Designing an antibody Fv against TusB

The target was the sulfurtransferase complex subunit TusB from Poribacteria bacterium: MKVLHIVRRPDDAYAMEMIAAQDSSHDLRVAFIQDGVFRPTAPTATRYVVEEDCVARGVEAAAESVTHEQLVDLIFDSDRVISW

The starting Fv, numbered sequentially along each chain, was: VH: EVKLHQSGAELVNPGASVKISCKAPGYLYMYYWTEWVKQRPGHGLEWIGEIKLAKGKTNYNEKFKDKATFTADTSSNTAYMQLSSLTSDDSAVYYCAKNDFGYWGQGTTVTVSS VL: DIELTQSPSSMYASLGERVTITCKASQDIEFFLNWFQQKPGKSPKTLIYHAVLLQDGVPSRFSGSGSGQDYSLIISSLEFEDMGIYYCLQYYNLSFTFGGGTKLELK

Predicted complex (target, then binder):
Amino acid sequence: MKVLHIVRRPDDAYAMEMIAAQDSSHDLRVAFIQDGVFRPTAPTATRYVVEEDCVARGVEAAAESVTHEQLVDLIFDSDRVISW
Amino acid sequence: EVKLHQSGAELVNPGASVKISCKAPGYLYMYYWTEWVKQRPGHGLEWIGEIKLAKGKTNYNEKFKDKATFTADTSSNTAYMQLSSLTSDDSAVYYCAKNDFGYWGQGTTVTVSS
Amino acid sequence: DIELTQSPSSMYASLGERVTITCKASQDIEFFLNWFQQKPGKSPKTLIYHAVLLQDGVPSRFSGSGSGQDYSLIISSLEFEDMGIYYCLQYYNLSFTFGGGTKLELK
């Protein structure tokens, strides 16, 4: 099952706990948006940062960069989407 | 509160088929999975299966794979469930839901005459 | 199939009381659980999704907790409109099952 987590804040403890619990059983992906791009770290998941949010904050992408359009494509490719 | 719109109640003969529609508002199209649920009086809720409107991908509960058939019309954001070879056990309220059961339809009552 | 066991099957509670309803899964379901309420003759209304997330428009007196196999719905202070039947639903994989329901009645 393809699961996409969308994380808007750095250091969201509930998001990281859920991601860790789901990682062994599913194809997990995490997209960091808004202030989440400051700390795009997660346990053992494929990670993305939104390019527009990085540019807006003056932050170099610390994970694979995607546009808003590419984020929409990730959402459509997912079986489940969880927004934090 | 966002609601899905389902087609009206059906009174049908045994052995017939019925087709139930479920229309979502356009802004829910990002979450294309439409879930179908059966509720009989005194029997709780059963998941029938799901369809992803954009690709027509389907997942069926094994119990219903020979009973239910899902189709969709992406231009109208409408999902359909056809129930075939109806018996009294198929008399129930049928619900659709979207966005991981975040939004539910109003239900469609199917009554199979005995 | 993953079985969900809800407890209690029915209960009476007073206005303002804290109510806890539990759902135990037959295996780890990794937060893939929703809570919903159904009033007589009405469609279900989702209260909590992904075990812990409050649905938009649902009063903050509702909350969800748990992990692994054990999950709870909590109503911090019962109100008259909270009467009805509460169900849990798991969607851990592409096979979904519902709890048997908990009927909540005013004492």

All structures here were modeled, and every effect on binding is a prediction rather than a measurement.

Candidate 1 substituted K to L at VH position 52 and V to I at VL position 52. The lysine had hydrogen-bonded to the target backbone at F76 and S78, while the valine grazed target M18. Once these substitutions were introduced, the predicted interaction weakened. No reliable binding pose emerged. Leucine cannot donate side-chain hydrogen bonds, a plausible but unisolated cause.

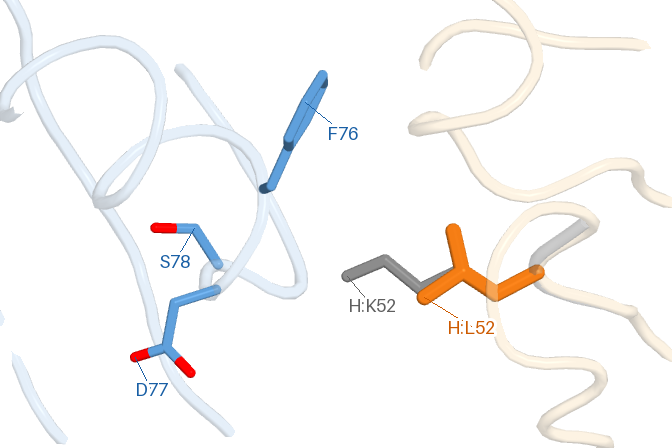
VH K to L at position 52, overlaid on the earlier pose near target F76 and S78, with the old side chain gray, the new one orange and target residues blue. Only one of the repeated predictions is pictured each time, with dashes for its possible hydrogen bonds; the discussion ignores those that don't recur across predictions.

Candidate 2 substituted F to H at VL position 31 and Y to D at VL position 91. F31 had rested against target E17, M18 and A21, and Y91 against target R80. It seemed that the pair left predicted affinity where it was, so neither was kept. H31 touched only M18, while D91 formed a salt bridge with R80. The charge pairing may have offset the lost packing.

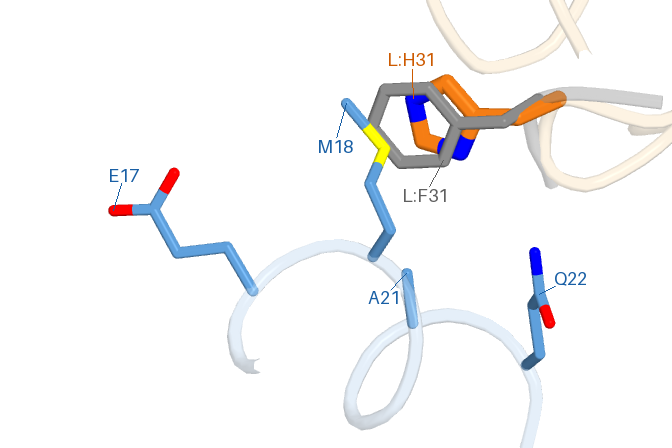
VL F to H at position 31, with target E17, M18 and A21.

Candidate 3 substituted K to H at VH position 57 and F to Q at VL position 32. K57 had only brushed target D79, whereas F32 nestled among target M1, V3, Q22 and H26. Predicted binding deteriorated. The complex could not be modeled with confidence, perhaps because flexible, polar glutamine filled that partly hydrophobic site poorly.

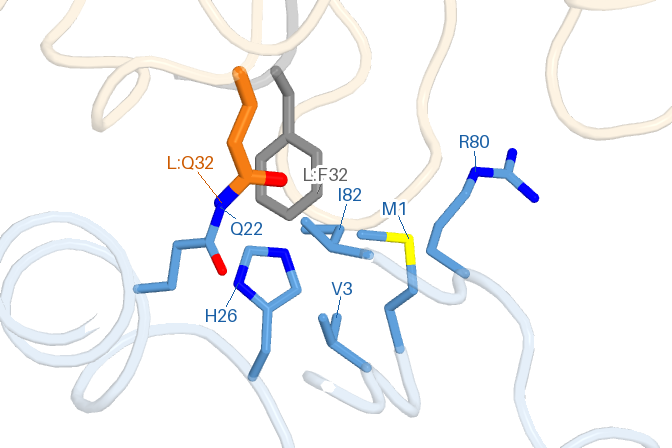
VL F to Q at position 32, overlaid on the earlier pose near target M1, V3, Q22 and H26.

Candidate 4 substituted D to F at VH position 100 and Y to K at VL position 92. D100 had formed a salt bridge with target R80, and Y92 had packed against and hydrogen-bonded to target S25 and H26. With these changes, the modeled interaction weakened. The pose was uncertain, and losing either the acid or the aromatic ring could have been responsible.

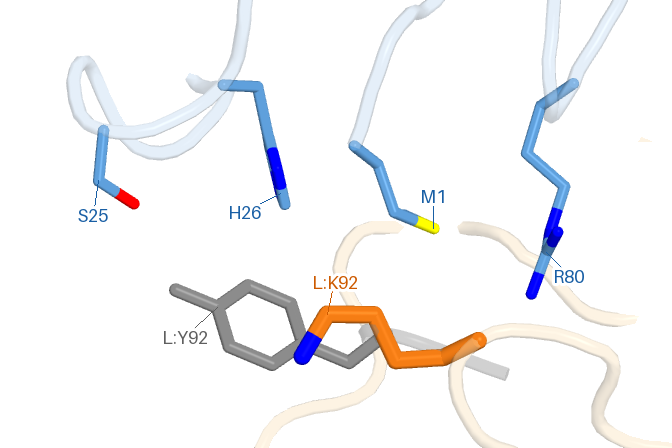
VL Y to K at position 92, with target S25 and H26.

Candidate 5 substituted L to R at VL position 94 and F to V at VL position 96. L94 had contacted target M1, and F96 had leaned on target R80. The pair appeared to leave predicted affinity lower. No dependable pose was found. Arginine may have been unwelcome near the positively charged R80, or valine too small for its space.

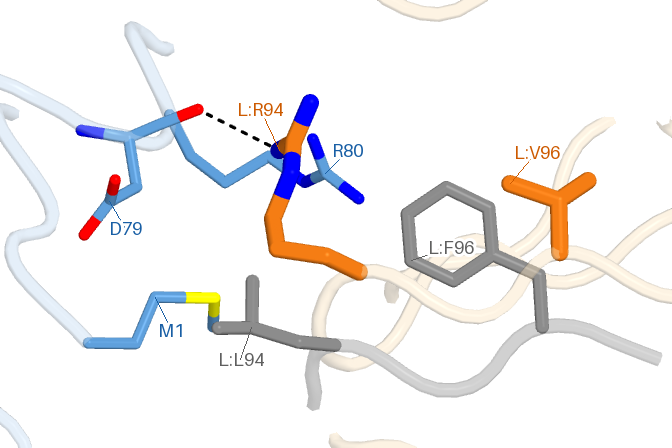
VL L to R at position 94 and F to V at position 96, with target M1, D79 and R80.

Candidate 6 substituted W to Y at VH position 33 and H to Y at VL position 50. W33 had packed against target D79 and hydrogen-bonded to its backbone, and H50 had touched target M18 and I82. Predicted binding remained comparable, and the running best stood. Y33 still hydrogen-bonded to D79, while Y50 added packing on target H5 and W84 and a hydrogen bond to target Q22. Contacts lost by VL E30 and Y92 may have canceled those gains.

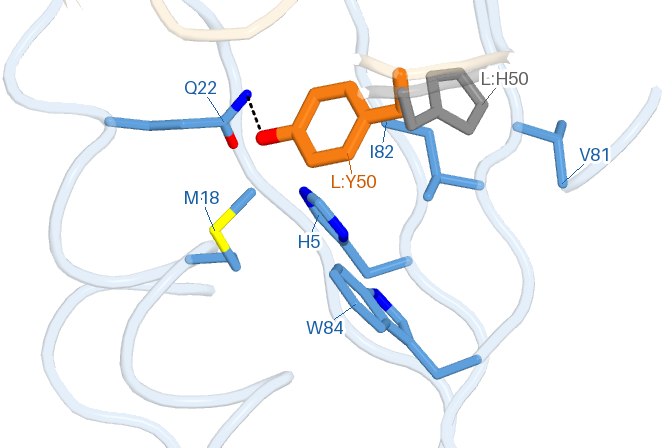
VL H to Y at position 50, with target H5, M18, Q22, I82 and W84.

Candidate 7 substituted Y to F at VH position 29 and Y to I at VH position 32. Y32 had packed against target F76, which Y29 only skimmed. Once the pair was introduced, the computed interaction persisted essentially unaltered, and neither was retained. The new residues made no lasting target contact, and VH K52 lost its hydrogen bond to F76. These contacts were apparently dispensable here.

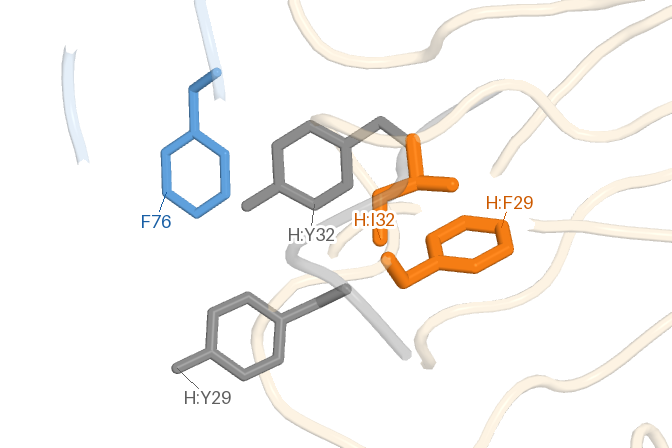
VH Y to F at position 29 and Y to I at position 32, with target F76.

Candidate 8 substituted L to I at VH position 28 and A to T at VL position 51. Neither original residue had touched the target consistently. The pair seemed to leave predicted affinity much higher, and this became the running best. I28 still made no steady contact, and T51 only grazed target M18. Nearby, VL Y49 gained a hydrogen bond to the backbone of target S83, and VL V52 packed against target W84. Other contacts disappeared, including the salt bridge from VH D100 to target R80. A shift in loop position was possible, but the contacts did not explain so large a gain.

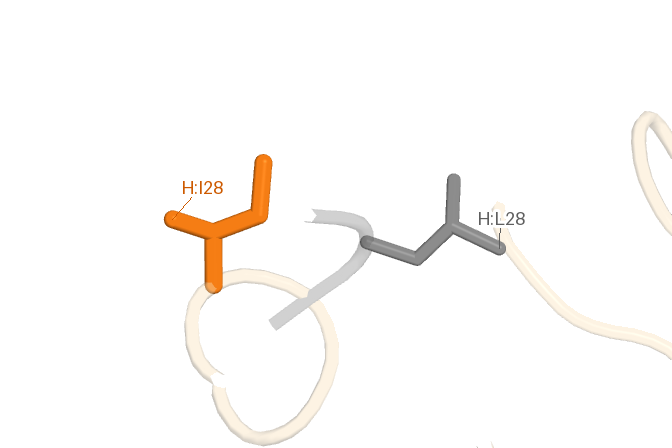
VH L to I at position 28, with the old binder overlaid on the new pose and no target residue close enough to draw.

Candidate 9 substituted K to F at VH position 52 and L to W at VL position 94. K52 had hydrogen-bonded to the target backbone at F76 and S78, and L94 had rested on target M1. Predicted binding deteriorated sharply. No trustworthy pose remained. Phenylalanine could not replace the hydrogen bonds, and tryptophan may have crowded M1.

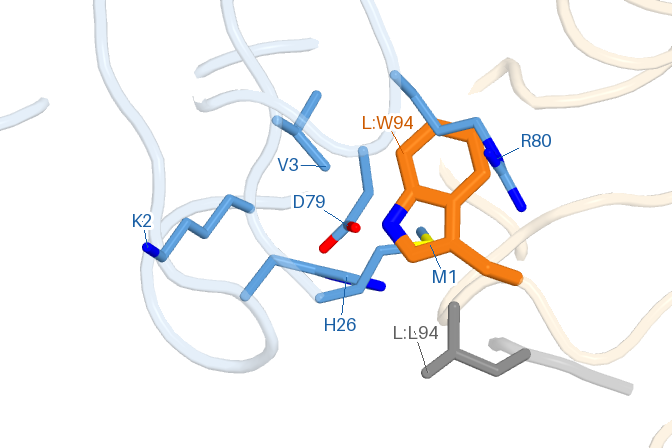
VL L to W at position 94, overlaid on the earlier pose near target M1, D79 and R80.

Candidate 10 substituted E to K at VL position 30 and F to N at VL position 31. E30 had hydrogen-bonded to target Q22, S25 and H26, and F31 had covered target E17, M18 and A21. With both in place, the modeled interaction weakened greatly. The binder had no well-defined pose. Since histidine had been tolerated at 31, suspicion fell on replacing a hydrogen-bond acceptor with a donor at 30, though asparagine's lack of a ring could also have mattered.

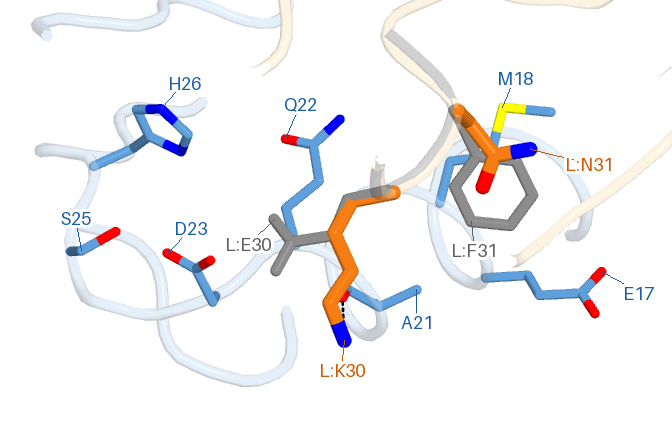
VL E to K at position 30 and F to N at position 31, with target M18, A21, Q22, S25 and H26.

Candidate 11 substituted Y to L at VL position 49, in the framework, and N to S at VL position 93. Y49 had hydrogen-bonded to the backbone of target S83, and N93 had brushed target M1. The pair appeared to leave predicted affinity far lower. Neither replacement held a target contact. VL H50 also lost a hydrogen bond to target Q22, and VL V52 lost its packing on target M18, so the harm may have been indirect.

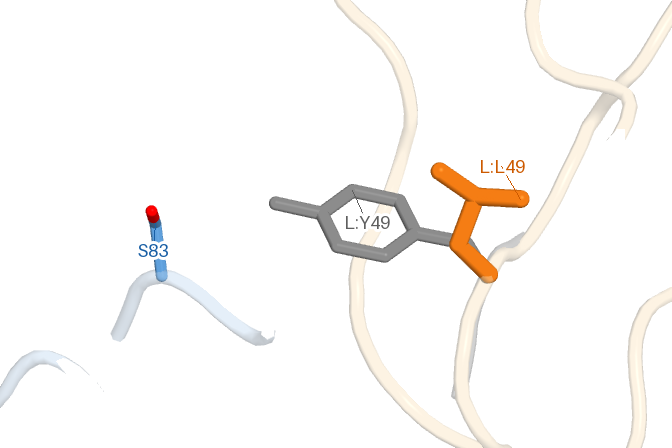
VL Y to L at position 49, with target S83.

Candidate 12 substituted H to V at VL position 50 and N to D at VL position 93. H50 had packed against target M18 and I82 and hydrogen-bonded to target Q22, while N93 lay at the edge of target M1. Predicted binding deteriorated. V50 kept the packing without the hydrogen bond, and D93 made no steady contact. Because the tolerated tyrosine had also bonded to Q22, position 50 seemed to favor a polar ring, although N93 might have mattered too.

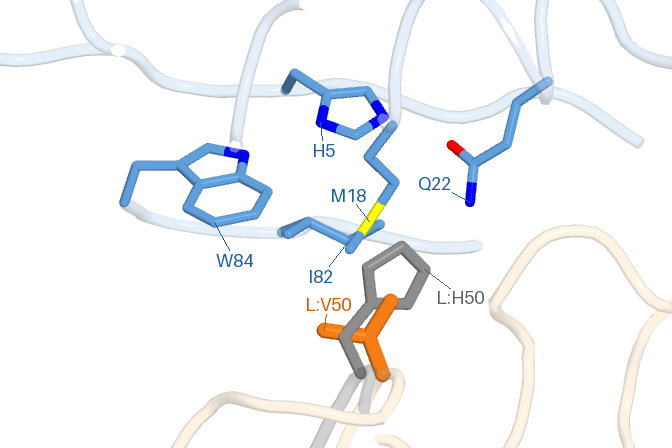
VL H to V at position 50, with target M18, Q22 and I82.

Candidate 13 substituted K to R at VH position 52 and Y to N at VL position 91. K52 had bonded to the target backbone at F76 and S78, and Y91 had packed against target R80. Once these were introduced, the predicted interaction weakened markedly. R52 preserved the backbone bonds and added a salt bridge to target D79, but N91 scarcely reached R80. Asparagine offered neither tyrosine's broad face nor aspartate's charge, making it the likelier cause.

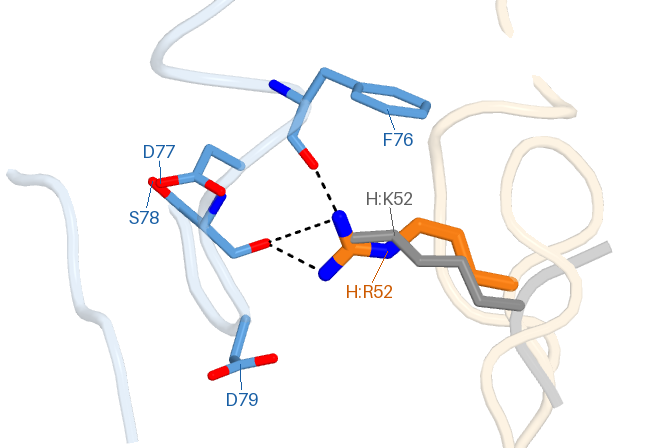
VH K to R at position 52, with target F76, S78 and D79.

Candidate 14 substituted Y to S at VL position 49 and F to L at VL position 96. Y49 had hydrogen-bonded to the backbone of target S83, and F96 had lain against target R80. The pair seemed to leave predicted affinity higher, and it was carried into the running best. S49 made no steady contact and L96 only grazed R80, so the contacts did not explain the gain. The S83 bond was evidently dispensable, which cast doubt on its loss as the cause in candidate 11.

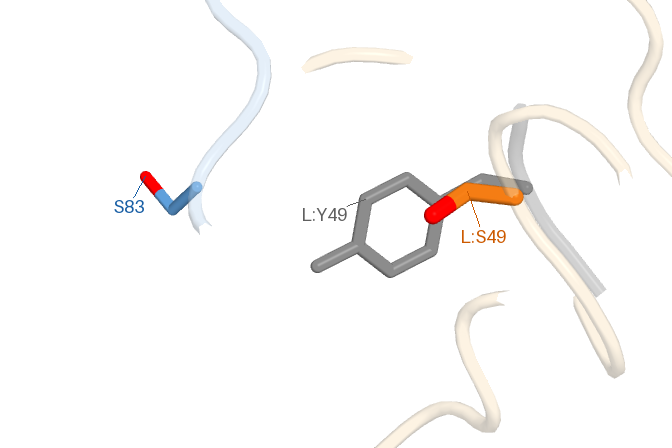
VL Y to S at position 49, with target S83.

Candidate 15 substituted Y to L at VH position 31 and H to I at VL position 50. Y31 had rested on target F76, while H50 hydrogen-bonded to target Q22 and packed against target I82 and W84. Predicted binding deteriorated. L31 touched target I75 and F76, and I50 touched target M18, I82 and W84. As with valine, the bond to Q22 was missing, and extra hydrophobic contact apparently did not compensate.

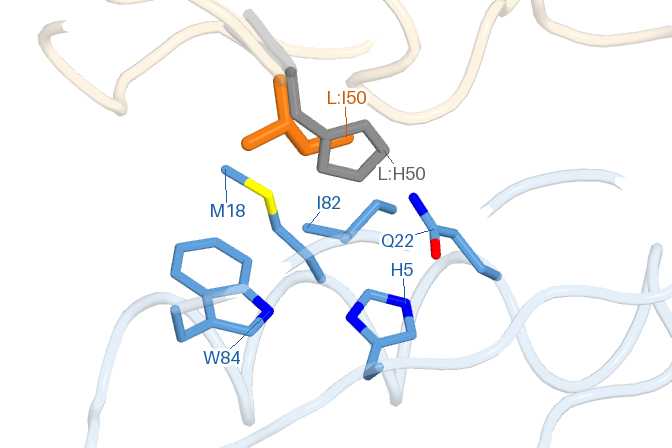
VL H to I at position 50, with target M18, Q22, I82 and W84.

Candidate 16 substituted F to M at VL position 31 and Y to V at VL position 92. F31 had covered target E17, M18 and A21, and Y92 had packed against target H26 and bonded to it through its own backbone. After these changes, the computed interaction weakened substantially. M31 retained the packing, but V92 hardly reached H26. VL E30 lost hydrogen bonds to target Q22 and S25 and approached the like-charged target D23. Losing the ring at 92 may have unsettled this region.

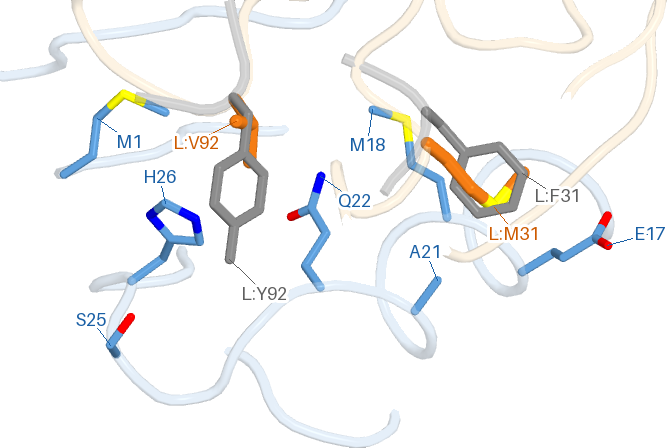
VL F to M at position 31 and Y to V at position 92, with target E17, M18, A21 and H26.

Candidate 17 substituted Y to W at VH position 31 and F to R at VL position 32. Y31 had contacted target F76, and F32 had sat among target M1, V3, Q22 and H26. The pair appeared to leave predicted affinity much lower. No credible pose was obtained. Burying a charge at 32 was probably costly, though the bulkier tryptophan could have contributed.

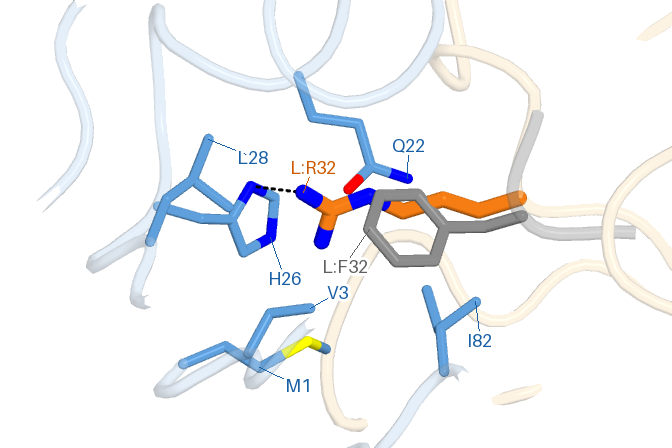
VL F to R at position 32, with target M1, V3, Q22 and H26.

The overall best was candidate 14, which carried L to I at VH position 28 and, in VL, Y to S at 49, A to T at 51 and F to L at 96. Its interface was modeled confidently, and its predicted binding far exceeded that of the start.

Its sequence was: VH: EVKLHQSGAELVNPGASVKISCKAPGYIYMYYWTEWVKQRPGHGLEWIGEIKLAKGKTNYNEKFKDKATFTADTSSNTAYMQLSSLTSDDSAVYYCAKNDFGYWGQGTTVTVSS VL: DIELTQSPSSMYASLGERVTITCKASQDIEFFLNWFQQKPGKSPKTLISHTVLLQDGVPSRFSGSGSGQDYSLIISSLEFEDMGIYYCLQYYNLSLTFGGGTKLELK

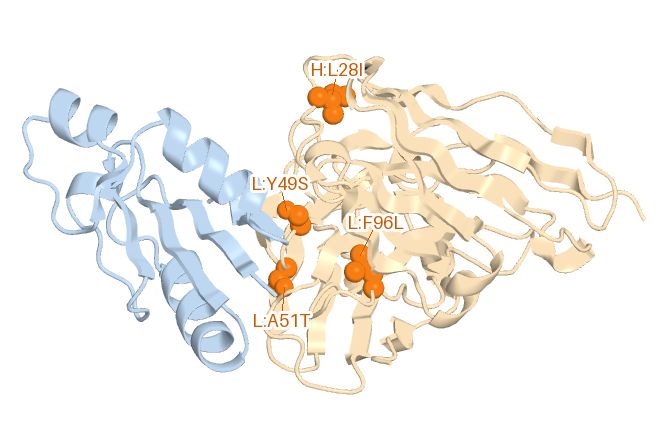
The final complex, with the target pale blue, the binder pale orange and side chains that differ from the start as orange spheres.

Because substitutions came in pairs, preferences at single positions remained inferences. In VL, the predictions favored an aromatic F32 among target M1, V3, Q22 and H26, an accepting E30 beside target S25 and H26, and an aromatic Y92 against H26. They favored a polar ring at 50 to bond with target Q22, a ring at 31 over target M18, a moderate hydrophobe at 94 against target M1, and tyrosine or aspartate at 91 facing target R80. VL V52 and L53 supplied hydrophobic packing on target W84.

In VH, the favored design placed Y31 on target F76, the donors K52 and W33 against the target backbone at F76, S78 and D79, and E50 and K57 opposite the complementary charges of target R80 and D79.

The predictions argued against nonpolar residues at VH 52, aliphatic ones at VL 50, polar or charged ones at VL 32, and lysine at VL 30. They also discouraged replacing VL Y92, N93 or L94, or adding contacts at the expense of existing hydrogen bonds. What they favored was keeping these central contacts while varying residues at the margins of the interface.